Editing a helical minibinder against TrmJ

The starting design is a 93-residue helical minibinder that lays its first two helices against TrmJ, a bacterial tRNA (cytidine/uridine-2'-O-)-methyltransferase. However plausible they look, the structures and binding effects described here are all computed, not measured.

Target sequence: MNRSVMTKQHDDMAETTSSPEPIGRQRAIRVDVPTNLDNIRAILFEPREPGNIGSAARALKGMGLSQLYLVNPIPFLEARPTWYMAHGATDVIENCCVVETLEDALEGVQFLVGTTHRRRDPRLPPSVSAREAAQEIASISQHQQVGLLFGREDFGLSTSQISRCQLIASVPMAAKNPSLNLAQAVQVFAYEVFLASAGDIPPAELEYADVNEIEAFYGRITTLLQRIGVTPYNHDWETFLKSLRRVFSRTRLEQRDIATLDMIFSTTHRYITRLNRQLEDQSK

Starting binder: RRRRRRRRRERERELRRLERQERIAYIAAAIIILLIMLFAASKSGDEATVKDVFDLAANLFRDDNDDSRRVLRIIREILDFFLDFIERRRRRR

Co-folded model of the target and the binder:
């Protein structure tokens, strides 16, 4: 009785007290890991190099990010460079989520940040720096899921993918024609996010709508337009949808905004259905 | 014979009334879509979003029939109001 009780009390004391700090060493290493990092999802779209997947996992783990999503990746589990480059981060690889579509990777995400190196393309939304984006990511991730999206090694993100993002970020670079490897980009963003999260950053005030719910809302718009016989030029719904995303990505849609818009759309559909029924009865 | 002609006339009048209701429903739905898009522009509060909304509307309501021309004119007037409002807020700073 006596020894097991004393061992339990001793274990309880060890849990509540820290060891004395060795001089110098403990001060240089002591950084509290912010809990908001668990609400940040790194998403690699169609990564084509297994070594980059491994290196990205290493970058994430070193900065305290835990969520890795791979959308339609090249086969990587049987590739030796994956495990070699991951080094001490094999658990991030083993626990990663592999999905077939970007929509699947965005399940439960309320704010999507796209990464790009093409700062001078006038067709793209203006980008902020990785440091500026990290401030927003740290703020929003206090209570909401944030997706951080990285594109393919060869092409980056498509204009369609960029249009789905609420924020576009890039790494400022001194070179005139900058080039940044996928894993290097992950490292920079993970570092900036870790530093911002270690600071005193207040949580975001807006309650963002789910990114996939915003996309579903676009589908409801196109469905309503089709019902009333209004179509885009040349029946080009793809170009129309891209333009629609551009409008709404800048609005920072909240959950309550989608609820209000859904009510409007539901009422409009009901009215059209009633009118169509009346027309069918008269034309008999 | 007279009974058949009278029933045909009644059906034709009712059909014209319902066709007018359909046209009004089309215009109302187009205005609701416009208001939703202007909601997005107002919430963002920038000139680029307002112009993008107009481009979307111009893509949908082409200047090729009377109903589309009327809707597009209304859209332009509303967007011009928002552009003026944004410009006045900028000048106050």
């Amino acid at each position: 009785m006596n020894r097991s009780v004393m061992t339990k009390q001793h274990d309880d004391m060890a849990e509540t007290t820290s060891s004395p700090e060795p001089i110098g060493r403990q001060r240089a290493i002591r950084v509290d890991v912010p809990t908001n990092l668990d609400n940040i999802r790194a998403i690699l779209f169609e990564p084509r190099e297994p070594g980059n997947i491994g290196s990205a996992a290493r970058a994430l783990k070193g900065m305290g990010l835990s969520q890795l999503y791979l959308v339609n990746p090249i086969p990587f589990l049987e590739a030796r460079p994956t495990w070699y480059m991951a080094h001490g981060a094999t658990d991030v690889i083993e626990n990663c989520c592999v999905v077939e579509t970007l929509e699947d990777a965005l399940e439960g995400v309320q704010f999507l940040v796209g990464t790009t190196h093409r700062r001078r393309d006038p067709r793209l939304p203006p980008s902020v720096s990785a440091r500026e984006a990290a401030q927003e990511i740290a703020s929003i991730s206090q209570h909401q899921q944030v997706g951080l999206l990285f594109g393919r090694e060869d092409f980056g993100l498509s204009t369609s993918q960029i249009s789905r993002c609420q924020l576009i970020a890039s790494v400022p670079m001194a070179a005139k024609n900058p080039s940044l490897n996928l894993a290097q980009a992950v490292q920079v963003f993970a570092y900036e996010v870790f530093l911002a999260s270690a600071g005193d950053i207040p949580p975001a005030e807006l309650e963002y709508a789910d990114v996939n719910e915003i996309e579903a809302f676009y589908g409801r718009i196109t469905t309503l337009l089709q019902r009333i016989g209004v179509t885009p030029y040349n029946h080009d719904w793809e170009t129309f949808l891209k333009s629609l995303r551009r409008v709404f990505s800048r609005t920072r849609l909240e959950q309550r905004d989608i609820a209000t818009l859904d009510m409007i759309f539901s009422t409009t559909h009901r009215y059209i259905t009633r009118l169509n029924r009346q027309l069918e009865d008269q034309s008999k | 014979r007279r009974r058949r002609r009278r029933r045909r006339r009644e059906r034709e009048r009712e059909l014209r009334r319902l066709e007018r209701q359909e046209r009004i429903a089309y215009i109302a739905a187009a205005i609701i879509i416009l208001l939703i898009m202007l909601f997005a522009a107002s919430k963002s509060g920038d000139e680029a979003t307002v112009k993008d909304v107009f481009d979307l509307a111009a893509n949908l309501f082409r200047d090729d029939n009377d109903d589309s021309r009327r809707v597009l004119r209304i859209i332009r007037e509303i967007l011009d109001f928002f552009l003026d409002f944004i410009e006045r807020r900028r000048r106050r700073r």

The binder's Ile36, Phe39, Val53, Leu56 and Leu60 cover a largely hydrophobic surface that includes the target's Phe240, Val247, Phe248 and Leu253. Nearby, the binder's Lys43 and Asp52 form salt bridges, while its Asn59 and Arg62 meet the target loop around Tyr233. Each round edits the parent sequence, meaning the best binder so far.

1. Ile33Trp and Lys43His come first. Ile33 has no steady target contact, while Lys43 rests against the target's Thr251 and forms salt bridges with Glu254 and Asp257. The pair is predicted to be strongly deleterious. No reliable binding pose emerges, so explanations are tentative: histidine is short and mostly uncharged, a poor partner for two acids, and tryptophan adds considerable bulk.

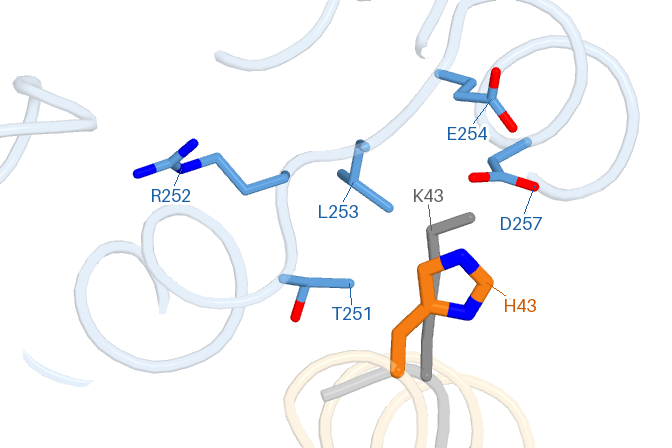
Lys43His near target Thr251, Glu254 and Asp257, with the old side chain in gray, the new one in orange and target residues in blue. Dashes in these pictures mark polar contacts in a single prediction; the text counts only contacts that most of the models share.

2. Lys43Arg alters the same salt-bridging residue, and Thr49Val replaces a hydrogen-bond partner of the target's Arg250. Together they are expected to hurt. Arginine keeps both salt bridges and adds a hydrogen bond to the backbone of target Arg252, but valine only leans against Arg250. Losing the threonine hydroxyl may be the cost, although the binder's Asn59 also lets go of the target loop.

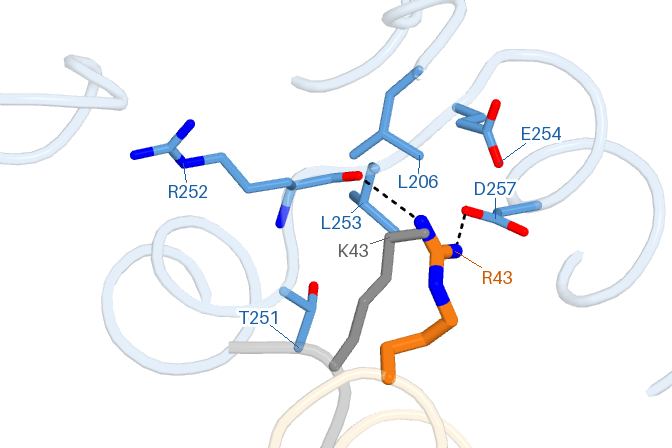
Lys43Arg beside target Thr251, Arg252, Glu254 and Asp257.

3. Thr49Ile replaces that same threonine, while Leu56Asn changes a residue nestled among the target's Phe240, Ser243, Leu244 and Val247. The predicted effect is severely deleterious. The binder cannot be placed with confidence, plausibly because a polar amide is costly to bury in an oily patch and isoleucine has no hydroxyl to offer Arg250.

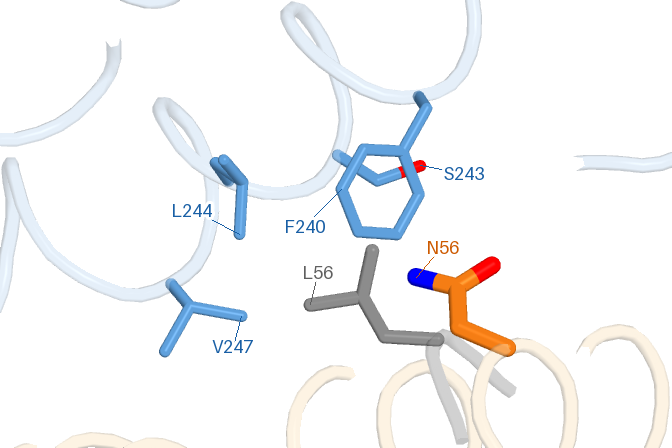
Leu56Asn among target Phe240, Ser243, Leu244 and Val247.

4. Glu14Ile changes a residue with no lasting target contact, and Lys43Val changes the partner of target Glu254 and Asp257. This is expected to hurt badly. The pose is uncertain, but valine cannot form salt bridges, which makes it the likelier cause.

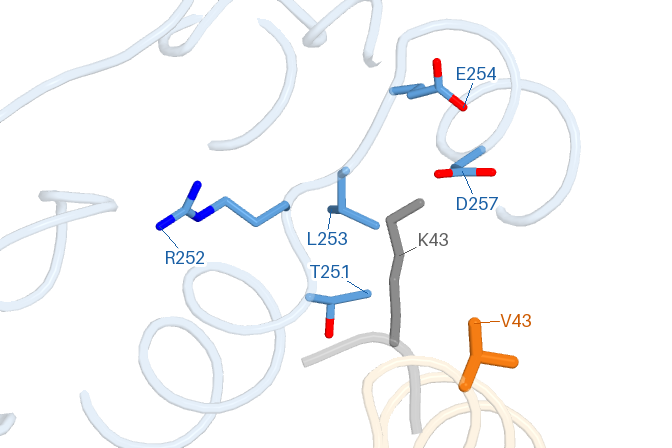
Lys43Val with target Thr251, Glu254 and Asp257.

5. Ile33Phe, at a position without a steady partner, accompanies Asp52Lys, where aspartate pairs with the target's Arg246 and Arg250. A large deleterious effect is predicted. No convincing complex results. Placing a positive charge beside two arginines probably turns attraction into repulsion, though the larger ring at 33 could contribute.

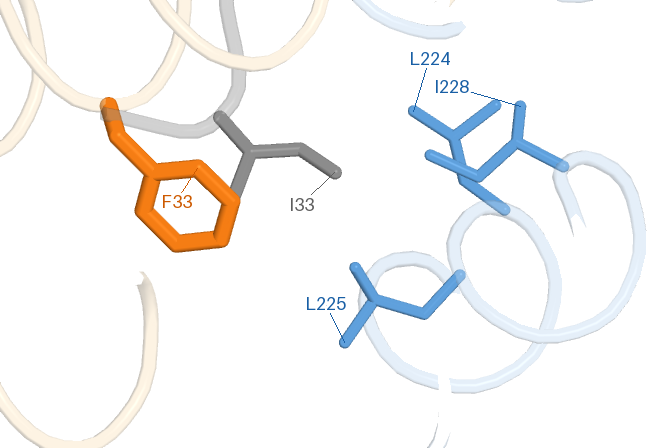
Ile33Phe, with the variant laid onto the parent's pose, near target Leu224, Leu225 and Ile228.

6. Leu56Phe edits the leucine lying against target Phe240 and Leu244, and Phe61Leu edits a loop residue with no consistent target contact. These edits are expected to hurt greatly. The binder's placement is unresolved. A rigid ring may fit poorly in leucine's space, or Phe61 may matter to the binder's own fold.

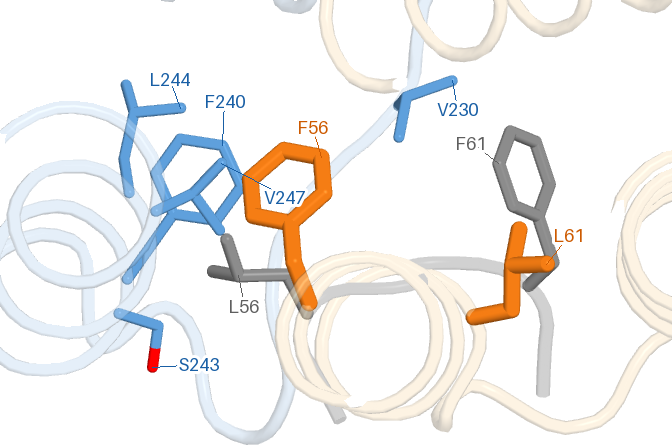
Leu56Phe and Phe61Leu with target Val230, Phe240, Leu244 and Val247.

7. Thr49His changes the hydrogen-bond partner of target Arg250, and Leu60Val changes a residue touching the target's Leu225, Val230, Pro232 and Phe240. The combination is predicted to be highly deleterious. With no trustworthy pose, one guess is that valine is too short to fill this pocket. It also favors helices less than leucine does, and histidine may add a separate cost.

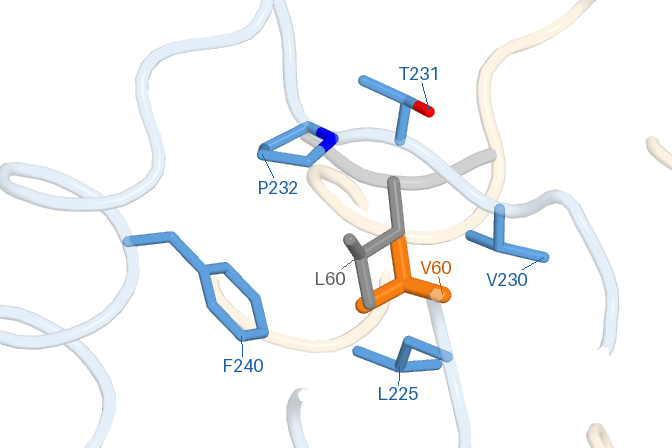
Leu60Val among target Leu225, Val230, Pro232 and Phe240.

8. Lys43Leu and Asp52His replace the partners of the target's Glu254 and Asp257 and of its Arg246 and Arg250, respectively. Changing both is expected to hurt substantially. No dependable pose is found, consistent with the loss of charge pairing at both sites.

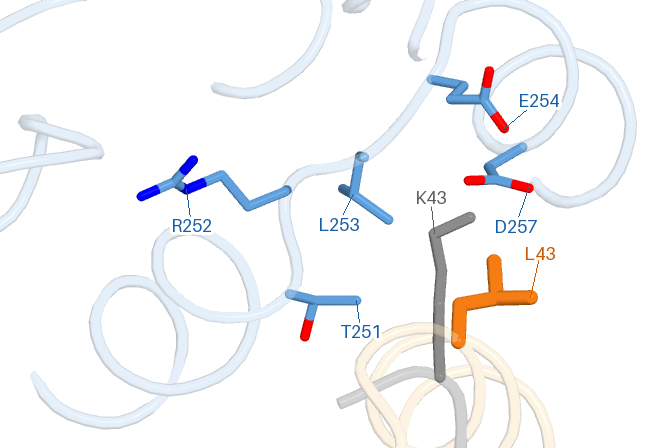
Lys43Leu near target Thr251, Glu254 and Asp257.

9. Glu14Asp shortens a side chain with no regular partner, while Arg62Asp replaces one lying against the target's Tyr233. The result is predicted to be deleterious. The new contacts are uncertain, but aspartate probably cannot cover an aromatic ring as the long, flat-tipped arginine can.

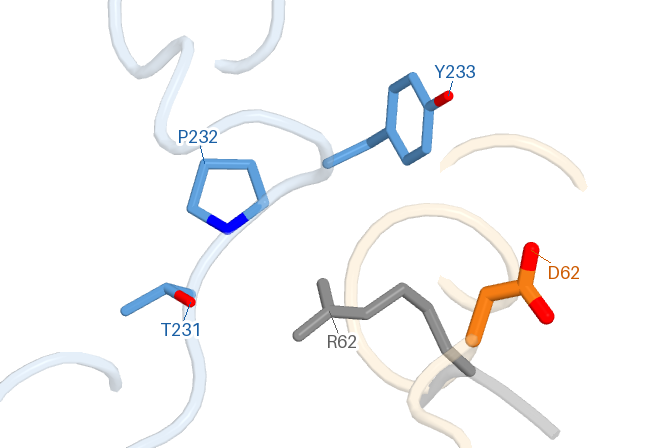
Arg62Asp beside target Thr231, Pro232 and Tyr233.

10. Leu18Gln comes with Asn59Phe. Leu18 has no stable target contact, whereas Asn59 touches the target's Pro232 and hydrogen-bonds to the backbone of Tyr233. This pair is expected to hurt. The pose remains in doubt, though phenylalanine's inability to make that side-chain hydrogen bond offers a possible reason.

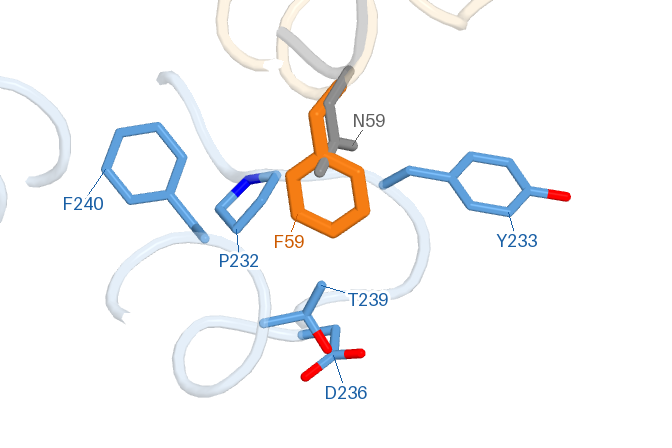
Asn59Phe near target Pro232, Tyr233 and Phe240.

11. Arg17Leu and Leu35Ser alter two first-helix residues, neither in steady contact with the target. The edits are predicted to be beneficial, and both enter the parent sequence. Leu17 now rests on the target's Leu279 and Glu280, while Ser35 only grazes its Leu261, Ile264 and Phe265. The binder's Gln21 gains a hydrogen bond to Glu280, and its Ile24 and Ala28 meet target Ile272. Leucine may supply a hydrophobic foothold while the smaller serine lets the helices settle together, but their contributions cannot be separated.

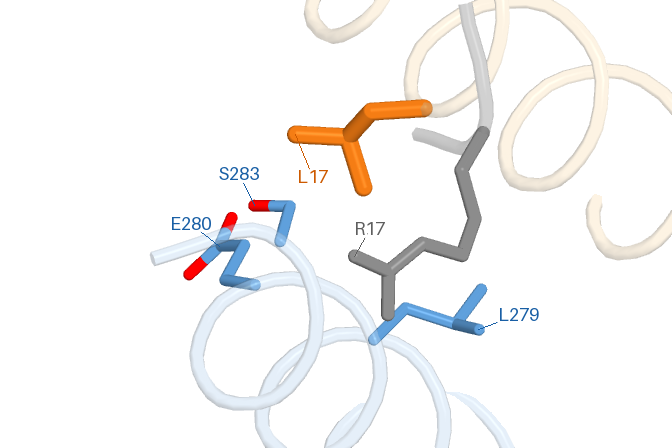
Arg17Leu, with the old binder laid onto the new pose, beside target Leu279, Glu280 and Ser283.

12. Ile24Val trims a residue touching the target's Ile272, Leu275 and Leu279, and Leu56Phe enlarges one touching its Phe240, Ser243 and Leu244. Relative to the new parent sequence, this is expected to hurt badly. Val24 no longer reaches Leu279. Phe56 keeps the same neighbors, but the binder's Asn59 loses its hydrogen bond to the target loop. Both variants carrying Phe56 fare poorly, which suggests a shape mismatch without isolating it.

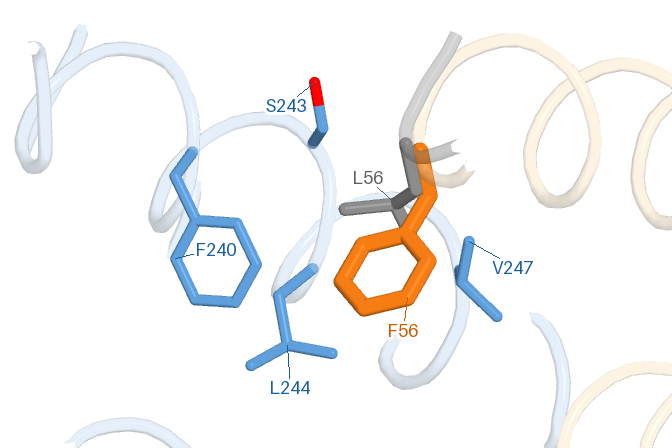
Leu56Phe against target Phe240, Ser243, Leu244 and Val247.

13. Glu22Ser changes a residue with no persistent target contact, and Ile32Met changes one lying against the target's Leu224 and Phe265. A beneficial effect is predicted, so both edits are carried forward. Met32 keeps those neighbors and also reaches target Leu225, while the binder's Ser35 settles against target Ile264. Methionine's longer, flexible chain may fill this hydrophobic patch better. Ser22 gains no steady contact, though it could act indirectly.

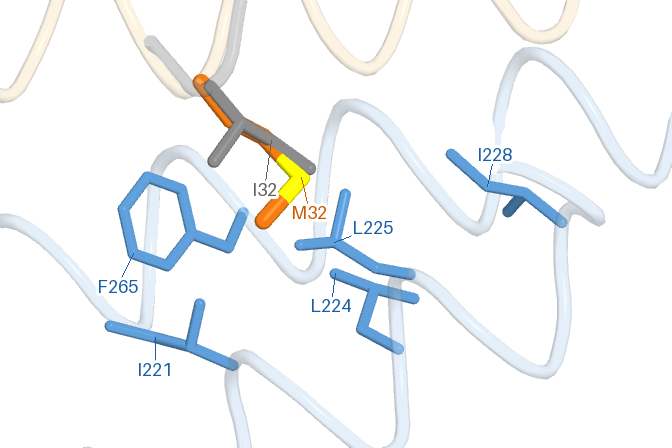
Ile32Met among target Leu224, Leu225 and Phe265.

14. Val53Leu enlarges a residue touching the target's Val247, and Val71Thr alters a third-helix residue with no steady target partner. They are predicted to be strongly deleterious. Leu53 still meets Val247, but the binder's Phe39 loses target Thr251, and its Asn59 switches from the loop to target Ser243. Extra bulk may shift the second helix, or threonine may unsettle the binder's fold.

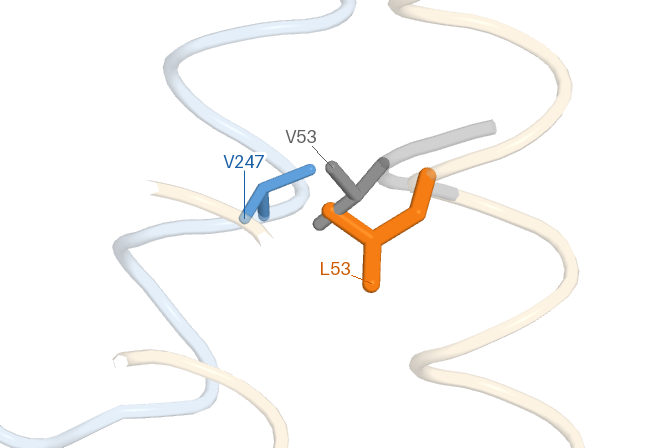
Val53Leu against target Val247.

15. Ala30Gly and Asp63Val edit a helix residue and a loop residue, both without regular target contacts. Together, they are expected to hurt. Gly30 gains no partner, Val63 merely brushes the target loop, and the binder's Ile31 loses target Thr268. Asn59 makes the same switch as before. Glycine's flexibility could weaken the first helix, though the contacts do not establish a cause.

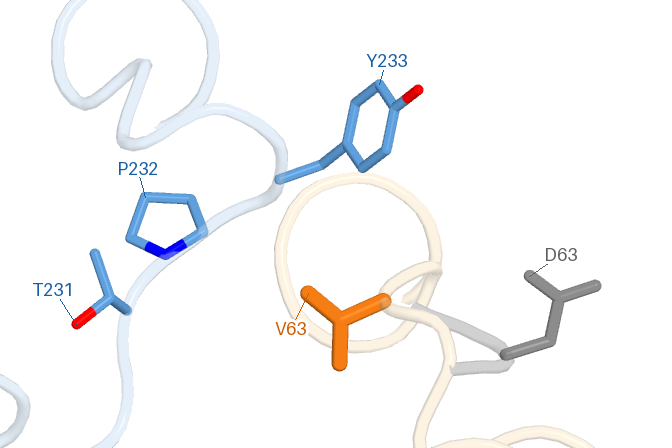
Asp63Val, with the old binder laid onto the new pose, near target Thr231, Pro232 and Tyr233.

16. Ala41Ile, at a position without steady target contact, joins Lys43Arg, where lysine pairs with target Glu254 and Asp257. The effect is predicted to be roughly neutral, and the parent sequence stays. Ile41 finds no partner. Arg43 keeps the Asp257 salt bridge, loses the one to Glu254 and hydrogen-bonds to the backbone of target Arg252. Arginine therefore seems tolerable, pointing toward Thr49Val as the problem in round 2. The binder's Asn59 leaves the loop here too, so that shift alone is unlikely to explain earlier setbacks.

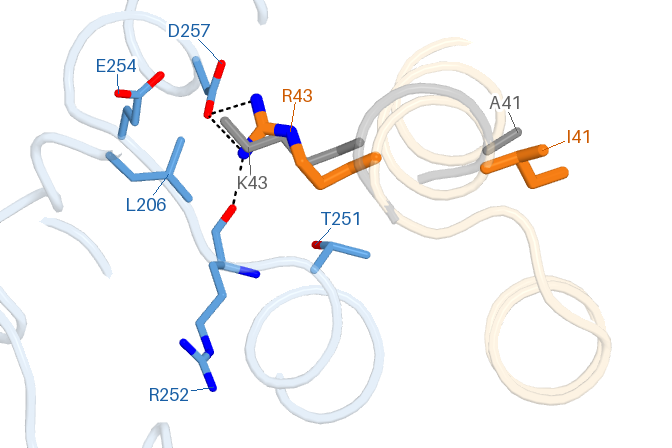
Lys43Arg and Ala41Ile with target Thr251, Arg252, Glu254 and Asp257.

The best design comes from round 13 and carries Arg17Leu, Glu22Ser, Ile32Met and Leu35Ser. It is predicted to be a large improvement on the start, and its interface is modelled with confidence.

Final binder: RRRRRRRRRERERELRLLERQSRIAYIAAAIMILSIMLFAASKSGDEATVKDVFDLAANLFRDDNDDSRRVLRIIREILDFFLDFIERRRRRR

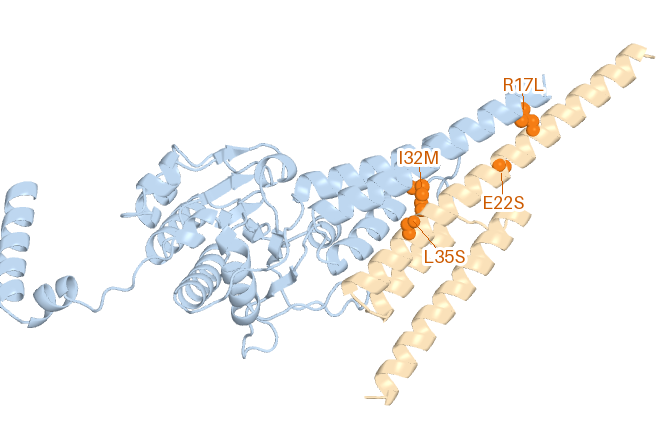
The final complex, with the target in pale blue, the binder in pale orange and side chains that differ from the start as orange spheres.

Against this target, the predictions favor a long hydrophobic contact along the binder's first helix. Leu17, Ile24 and Ala28 follow the target from Ile272 to Glu280, flexible Met32 reaches its Leu224, Leu225 and Phe265, and Ile36 and Phe39 cover its Phe248, with a small serine accommodated at binder position 35. On the second helix, they favor closely fitted aliphatic side chains: valine at 53 and leucine at 56 and 60.

Around that core, the predictions favor a positive charge at binder position 43, a negative charge at 52, threonine at 49, and Asn59 and Arg62 beside the target loop. Because the edits came in pairs, each preference is an inference. The changes to avoid appear to be removing or reversing those charges, making position 56 polar or aromatic, enlarging 53, and shortening 24 or 60.